# A minibinder on the helical face of TcsR

The surface that this binder covers on TcsR, an RNA polymerase sigma factor from Paraclostridium sordellii, is mostly helical. Leucines and a phenylalanine form its hydrophobic centre, bordered by polar and acidic side chains. The binder has 69 residues and meets this surface with two helices joined by a loop. All structures and binding effects here are computed predictions, and experiments might show otherwise.

Target sequence: MSNLYESIRKYKCGYIEEILNILDMFDPLLNKFQRNSCYEDMKSELSLFMFNLIDNFPLEKDCFKEDKFIINYIYKALKNKFIQVNKLHQKIKSCESNIDIVALNNCDYSNLLSFVIFEDIIKDLTQNEKNIIRKIYLDRLRESEISRELNISRQAVNKTHLRALEKLKKLIN

Starting binder: SKLERQMALATRLIFAAIRKINATINGELGPMTEEEKIEEVQILTPILIKSIQILAIVEPRYAEELANQ

Predicted starting complex, target first:
């Protein structure tokens, strides 16, 4: 009795790390969609889509007390998203100007909009917490690299990181 | 280990969300109106934040597992 129903119920009850178990159950299907796609980030796209799907999953419906109906619902949603994303990236591929677009994006004010939205989400953090969050998630640094850069312990970096995440958890509710 | 896979998955979700937000804003995903870009970012932002929170939950568990080996 693998309990996809129970995993989704736990997620919705506040055990948000349960999404990782749910995504892991579908990993073979996601890999199949990736292999059948010319878009290198297809698996990432479908994973983000599935996260949102689970977050909004209508678990109250009686049919979803059986795992087979949950699986079919998720499968159909993923397949439809796969088709949509695959069509989109076929159009982008045919334009063949992606390299020039990437170069412009490094200097573009569109990066400022992304920055403004990210900064608004983290605005209630201390400057140290903001600095750590930016280094981890925007600069893609590991905590060990941040520890060396700032000449502080890994434990201090981790404590600051966890405090920041706890504050962000409150803001999302 | 299961916890190691979970950390990798949570990290992948974080980077995927950041990349998708940036690609949306920068117009790399095809033609989108400014309203469509904002809506997509609003969908992705909670996913990013939750993925960060999930990593914060899993990372201490993994550290404890390593300390007990």
């Amino acid at each position: 009795m693998s309990n996809l129903y129970e995993s989704i119920r736990k997620y919705k009850c506040g055990y948000i790390e349960e999404i990782l178990n749910i995504l892991d159950m579908f990993d073979p299907l996601l890999n199949k969609f990736q292999r059948n796609s010319c878009y290198e980030d297809m698996k990432s796209e479908l994973s983000l889509f599935m996260f949102n799907l689970i977050d909004n999953f209508p678990l109250e419906k009686d049919c979803f007390k059986e795992d087979k109906f949950i699986i079919n619902y998720i499968y159909k949603a993923l397949k439809n998203k796969f088709i949509q994303v695959n069509k989109l990236h076929q159009k982008i591929k045919s334009c063949e100007s992606n390299i020039d677009i990437v170069a412009l994006n490094n200097c573009d004010y569109s990066n400022l909009l992304s920055f403004v939205i990210f900064e608004d989400i983290i605005k209630d953090l201390t400057q140290n917490e903001k600095n750590i969050i930016r280094k981890i998630y925007l600069d893609r640094l590991r905590e060990s690299e941040i520890s060396r850069e700032l000449n502080i312990s890994r434990q201090a970096v981790n404590k600051t990181h966890l405090r920041a995440l706890e504050k962000l958890k409150k803001l999302i509710n | 280990s299961k916890l190691e896979r979970q950390m990798a998955l949570a990290t992948r979700l974080i980077f995927a969300a950041i990349r998708k937000i940036n690609a949306t804003i920068n117009g790399e995903l095809g033609p989108m109106t400014e309203e469509e870009k904002i809506e997509e970012v609003q969908i992705l932002t909670p996913i990013l934040i939750k993925s960060i929170q999930i990593l914060a939950i899993v990372e201490p568990r993994y550290a404890e597992e390593l300390a007990n080996q």

At the outset, Leu9, Leu13 and Ala16 on the binder's first helix, together with Ile47 and Ile54 on its second, cover target Leu20, Leu23, Leu48 and Phe51. Around them, binder Arg5, Arg19, Lys20, Lys50 and Arg61 form salt bridges with target Asp24, Asp41, Glu45, Asp55 and Glu17, respectively.

Each candidate is made from the best design so far, called the reference, and compared with it. Mutations carry forward only when a candidate becomes the new reference. Target residues are always identified as such, and all others belong to the binder.

## The hydrophobic centre and its borders

The L13I+I47F+Q53W candidate shows greatly reduced predicted binding. On the first helix, Ile13 keeps target Leu23 and Phe51 but loses the contact that leucine makes with target Ser47. On the second, Phe47 meets the same residues as isoleucine, while Trp53 turns glancing contacts into packing and adds a hydrogen bond to target Asn173. The centre may fit the new shapes poorly, although no single mutation can be blamed.

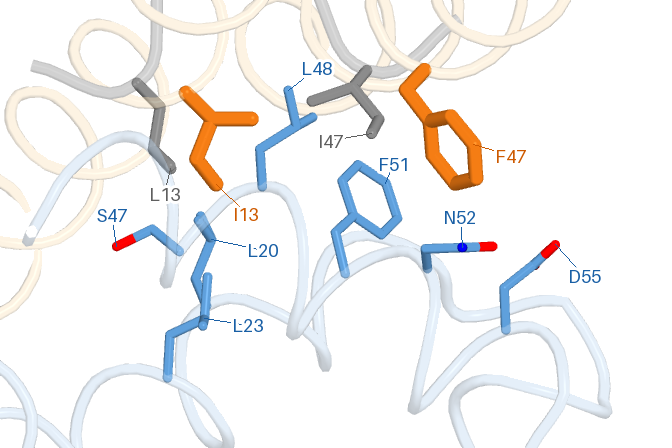
L13I and I47F near target Leu23, Ser47, Leu48 and Phe51, with old side chains in gray, new ones in orange and target residues in blue. Only one of the repeated predictions is pictured each time, with dashes for its possible hydrogen bonds; the text follows the consensus of the predictions, so the two can differ.

What Q6E+F15K+Q53A does to predicted binding is reduce it. Glu6, early in the first helix, still rests on target Leu20 but lacks glutamine's hydrogen bond to target Asn21, and it brings negative charge toward an acidic surface. Lys15 only grazes target Ile136 and Tyr137, and Ala53 touches target Ile172. The charge at position 6 is a plausible cause, but it is not isolated.

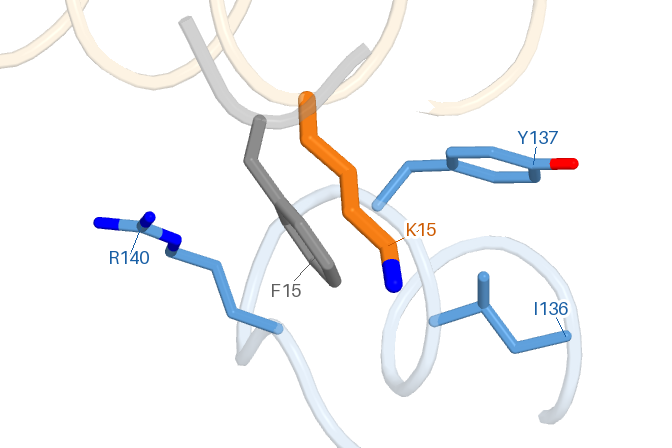
F15K with target Ile136, Tyr137 and Arg140.

If Q6M is made alone, the candidate is expected to roughly match the reference. Methionine keeps the contact with target Leu20 and gives up the hydrogen bond to target Asn21. In the shifted pose, Lys2 bonds to that asparagine instead, which may compensate.

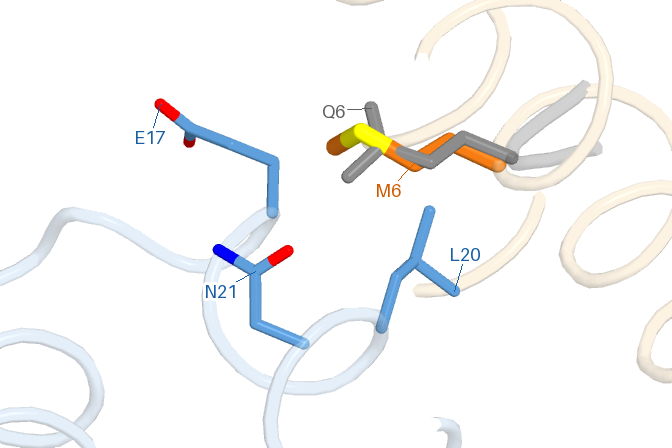
Q6M near target Glu17, Leu20 and Asn21, with the old binder laid onto the new pose.

K50Q, compared with the reference, is predicted to reduce affinity. On the second helix, glutamine preserves lysine's hydrogen bond to target Tyr11 and its packing against target Phe51, but a neutral side chain cannot keep the salt bridge to target Asp55. The pose shifts, and Arg61 also loses its bridge to target Glu17. This suggests that the charge on Lys50 matters as well as its reach.

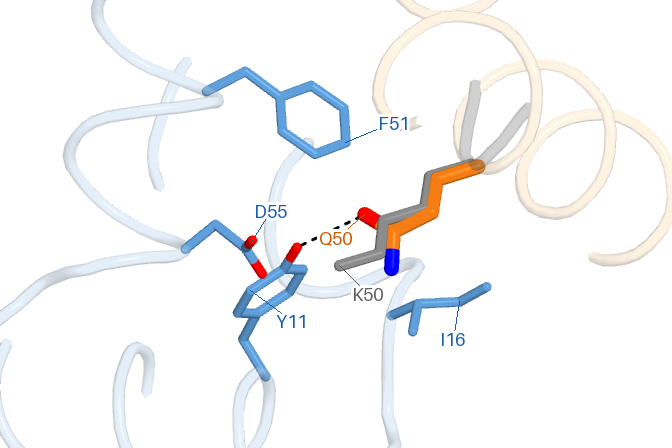
K50Q near target Tyr11, Phe51 and Asp55, with the old binder superimposed on the new pose.

I18R+I49V+A56W is modelled as a probably neutral change. Positions 18 and 56 start without steady contacts. Now Arg18 reaches target Ile117, and Trp56 lies against target Leu165, Lys169 and Ile172, hydrogen bonding to the backbone of that leucine. Meanwhile, the shorter Val49 lets go of target Ile172, and the shifted pose separates Arg5 from target Asp24. Gains and losses may cancel.

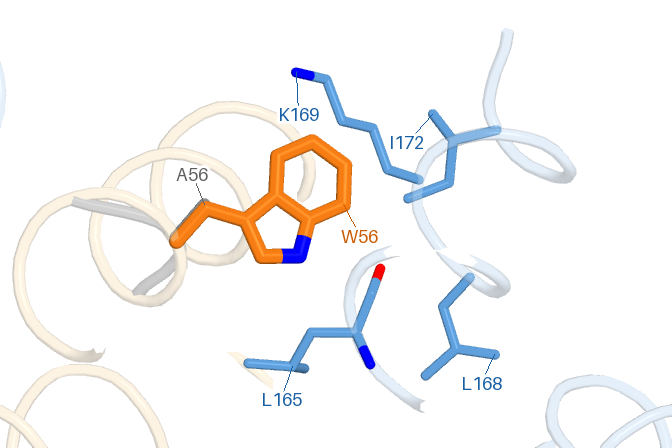
A56W beside target Leu165, Lys169 and Ile172, with the old binder overlaid on the new pose.

Within the binder, A10M+L13M+L29F sharply decreases predicted affinity. Met10 presses on target Leu20 and Phe51, where alanine only brushes the leucine, and Met13 adds target Leu48 to its position's contacts. In the loop, Phe29 loses leucine's faint contacts. The pose moves, parting Leu9 from target Leu20, Ala16 from target Leu48 and Arg5 from target Asp24. Longer side chains in the centre may be displacing their neighbours.

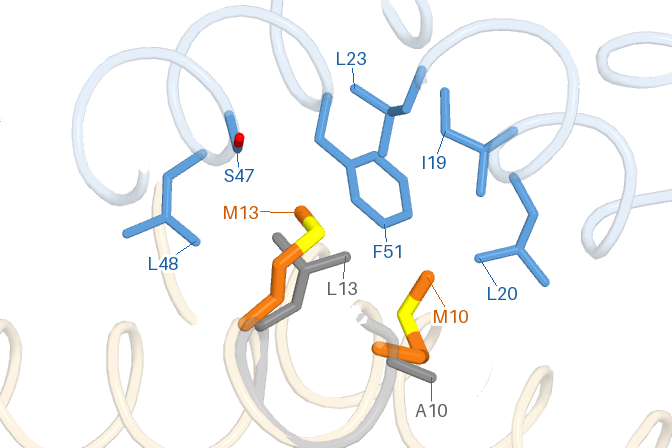
L13M and A10M among target Leu20, Leu23, Leu48 and Phe51, with the old binder laid onto the new pose.

## Around target Asp55, Leu20 and Phe51

The P46N candidate shows improved predicted binding and becomes the reference. Pro46, on the second helix, has no steady target contact, whereas asparagine hydrogen bonds to target Asp55, the partner of Lys50. Removing proline also restores a backbone NH group, which may steady the helix. Either effect could outweigh the contact between Ile47 and target Asn52 that disappears as the pose shifts.

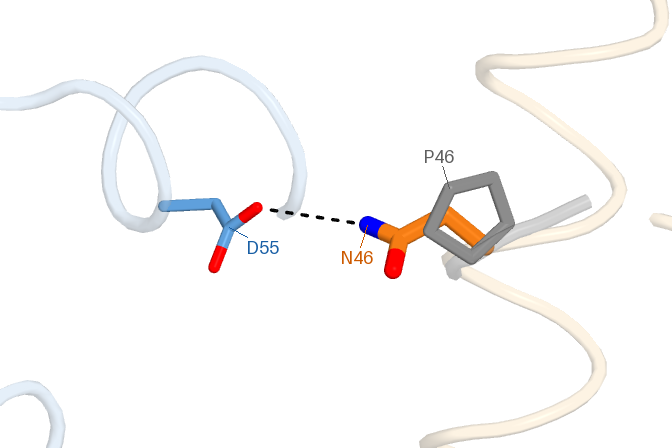
P46N and target Asp55, with the old binder superimposed on the new pose.

What Q6M does to predicted binding, now that Asn46 is present, is reduce it. Met6 lies against target Glu17 and Leu20 without the hydrogen bond to target Asn21, and this time Lys2 gains no replacement bond. Ile54 also slips off target Phe51. A mutation that is neutral in one background can thus be costly in another.

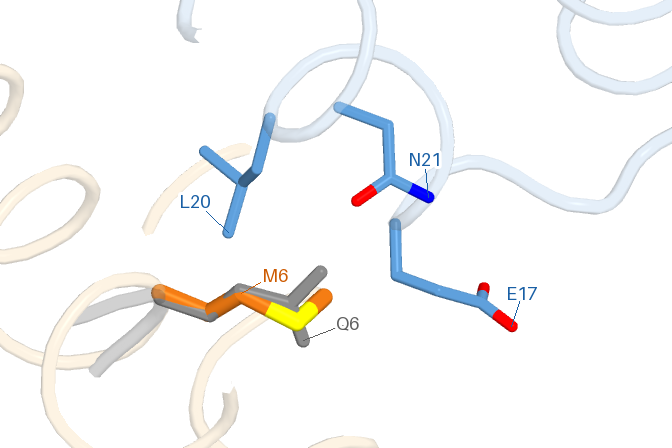
Q6M beside target Glu17, Leu20 and Asn21, with the old binder overlaid on the new pose.

If Q6M+A17S+L48K goes ahead, the candidate is expected to bind about as well as the reference. Met6 again trades its position's hydrogen bond for contact with target Glu17, and Ile54 again leaves target Phe51. Ser17, like alanine, only skims target Leu48, and binder position 48 has no steady contact before or after. These contacts do not explain why the combination fares better than Q6M alone.

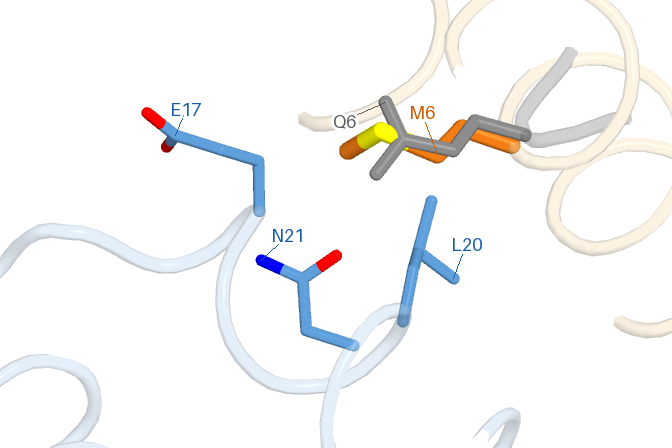
Q6M with target Glu17, Leu20 and Asn21, the old binder laid onto the new pose.

I47V, compared with the reference, is predicted to preserve affinity. Valine, one carbon smaller, keeps target Phe51 but no longer reaches target Leu48. The pose shifts, and Lys50 loses its hydrogen bond to target Tyr11 while the first helix gains contacts elsewhere. Position 47 seems to tolerate a modest trim.

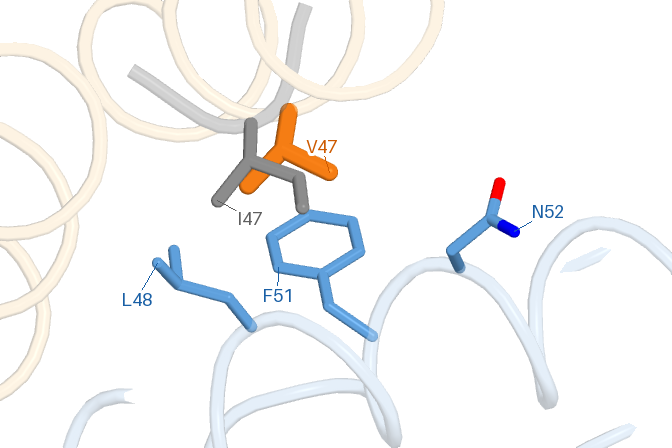
I47V near target Leu48, Phe51 and Asn52.

Q6M+A17S+L29E is, by prediction, probably a worse binder. Met6 retains only target Leu20, and Ser17 stays at the edge of target Leu48. In the loop, Leu29 lightly touches target Leu88, His89 and Ile92, whereas Glu29 sits near the like charge of target Glu45. The shifted pose also breaks the bridge from Arg19 to target Asp41 and the contact from Ile54 to target Phe51. These combined losses may matter more than the repulsion itself.

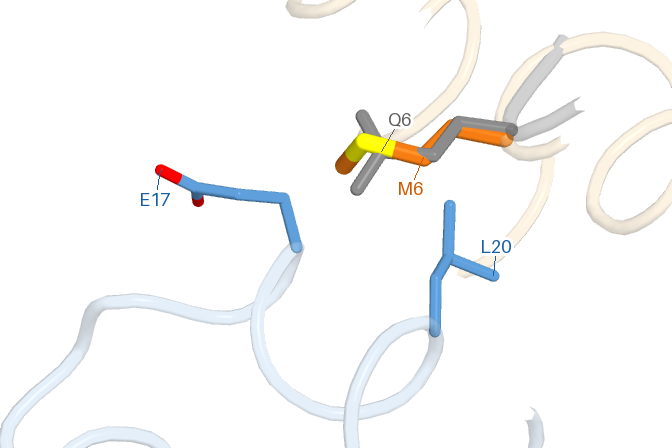
Q6M near target Glu17 and Leu20, with the old binder superimposed on the new pose.

Within the binder, Q6E+A17M+S51M greatly decreases computed affinity. Glu6 loses the hydrogen bond to target Asn21. Met17 and Met51 settle onto target Leu48 and Phe51, respectively, which their small predecessors hardly reach. As the pose moves, Leu13 loses target Leu23 and Phe51, and Ala16 loses target Leu48. Added bulk again appears to disrupt the central packing, though the new charge may contribute.

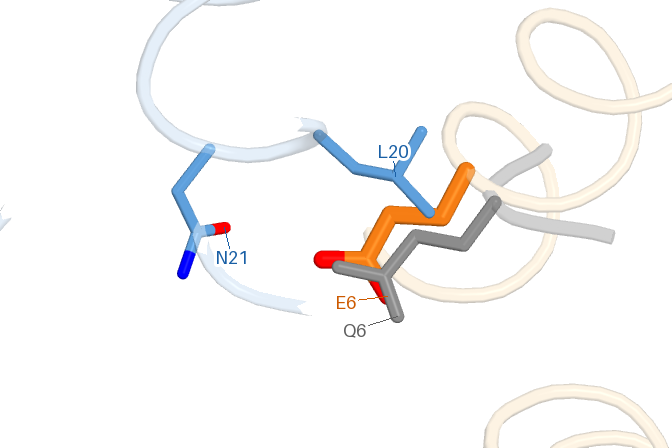
Q6E beside target Leu20 and Asn21.

The Q6M+A17S+P60A candidate shows slightly improved predicted binding, and all three mutations join Asn46 in the reference. Met6 gives up the bond to target Asn21 and lies against target Leu20 and Asp24, while Ala10 closes onto the same leucine. Ser17 still just skims target Leu48. Position 60 has no steady contact as either residue, so any benefit from alanine is presumably indirect, perhaps through a more regular second helix.

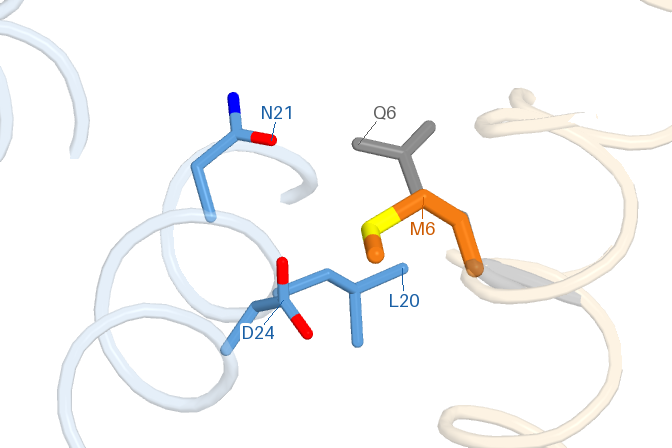
Q6M among target Leu20, Asn21 and Asp24, with the old binder overlaid on the new pose.

## The periphery and the patch around target Leu48

What I49T does to predicted binding is essentially nothing. Ile49, on the second helix, only grazes target Tyr137, and threonine finds no steady partner. Lys2 loses its bond to target Asn21 as the pose shifts. Position 49 appears to contribute little, consistent with the earlier neutral candidate containing valine there.

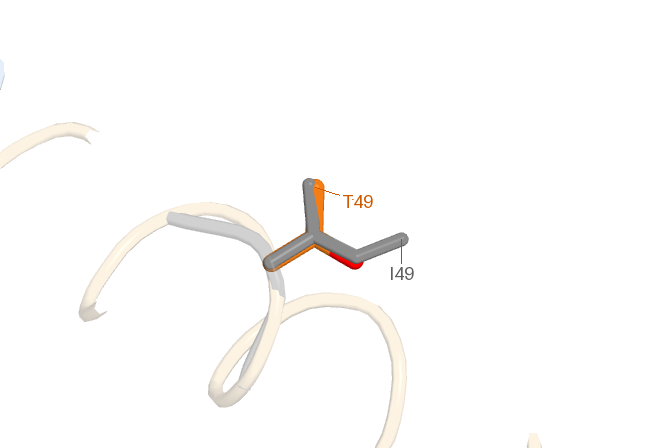
I49T with the old binder laid onto the new pose and no target residue close enough to draw.

If M6Q+A16L+T45I goes ahead, the reference is expected to remain the better binder. Gln6 recovers the bond to target Asn21, Leu16 reaches beyond target Leu48 to target Ser44 and Ile172, and Ile45 exchanges a faint contact with target Tyr137 for packing against target Cys107 and Tyr109. However, Arg5 loses target Asp24 and Leu9 loses target Leu23. One possibility is that the larger residue at position 16 pushes the first helix out of place.

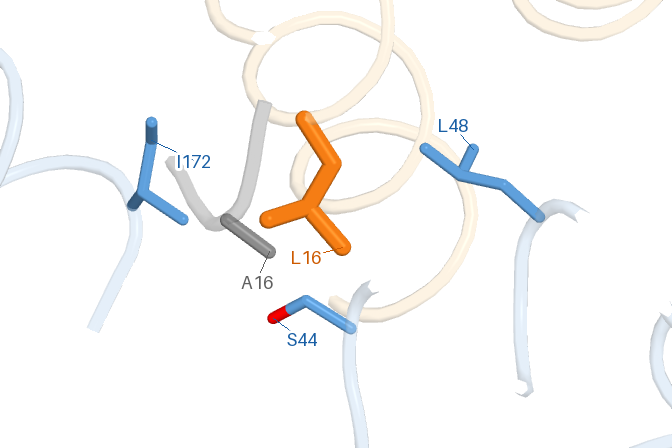
A16L with target Ser44, Leu48 and Ile172.

F15D+L29E+L48K, compared with the reference, is predicted to enhance affinity, and this candidate becomes the new reference. Positions 15 and 48 have no steady target contact before or after. Glu29 gives up light contacts with target Leu88 and Ile92 and again approaches target Glu45, so the contacts do not explain the gain. All three mutations replace a largely unused hydrophobic side chain with a charged one, which may favor presenting a single hydrophobic face to the target.

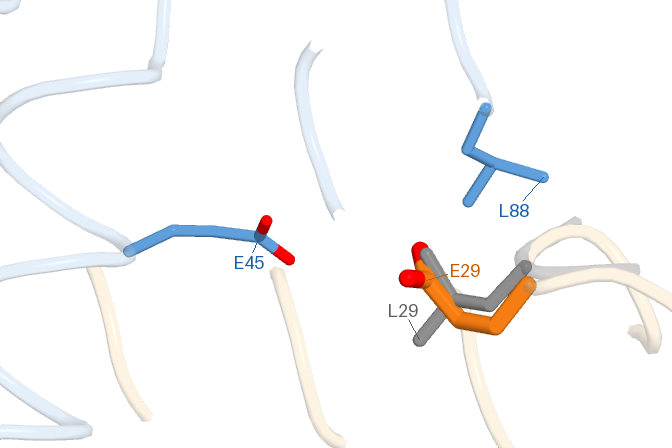
L29E near target Glu45 and Leu88.

A16G+K20N+S51F is modelled as probably a far worse binder. Its position on the target cannot be predicted reliably, so its contacts are unknown. In the reference, Ala16 and Lys20 touch target Leu48, Lys20 pairs with target Glu45, and Ser51 just reaches target Phe51. Glycine may loosen the helix, asparagine cannot form the salt bridge, and phenylalanine may crowd the centre, but these effects cannot be separated.

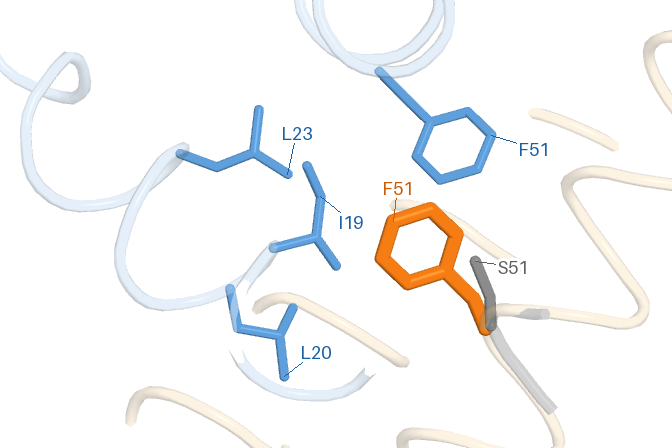
S51F with target Ile19, Leu20, Leu23 and Phe51.

## The whole interface

The best design overall is the reference established by F15D+L29E+L48K. It carries Q6M+F15D+A17S+L29E+P46N+L48K+P60A, has a confidently modelled interface, and is predicted to bind far better than the starting binder.

Final binder: SKLERMMALATRLIDASIRKINATINGEEGPMTEEEKIEEVQILTNIKIKSIQILAIVEARYAEELANQ

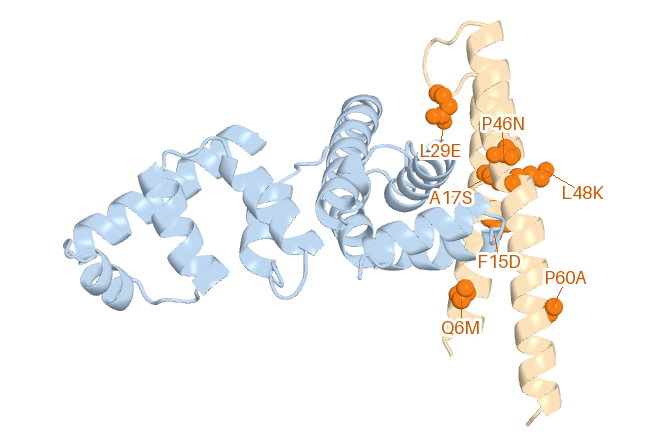
The final complex, with the target in pale blue, the binder in pale orange and the side chains that differ from the start as orange spheres.

The predictions favor a centre of moderately sized aliphatic side chains. Binder Leu9, Leu13, Ile47, Ile54 and Ile57 cover target Ile16, Leu20, Leu23, Leu48 and Phe51, with valine tolerated at position 47. Small residues are favored at binder positions 10, 16, 17 and 51. Every candidate placing a bulky side chain at one of these fares worse, although each also carries other mutations.

Around that centre, the predictions favor positive charges and hydrogen bond donors facing the target's acids. Arg5, Arg19, Lys20, Lys50 and Arg61 supply the salt bridges, and the clearest evidence from single mutations supports Lys50 and Asn46 beside target Asp55. Position 6 accepts glutamine or methionine depending on the background, while glutamate appears only in poorer candidates. Charged residues at positions 15, 29 and 48 are favored as a group. The main thing to avoid, on these predictions, is adding bulk that gains new contacts at the expense of the central packing and the salt bridges around it.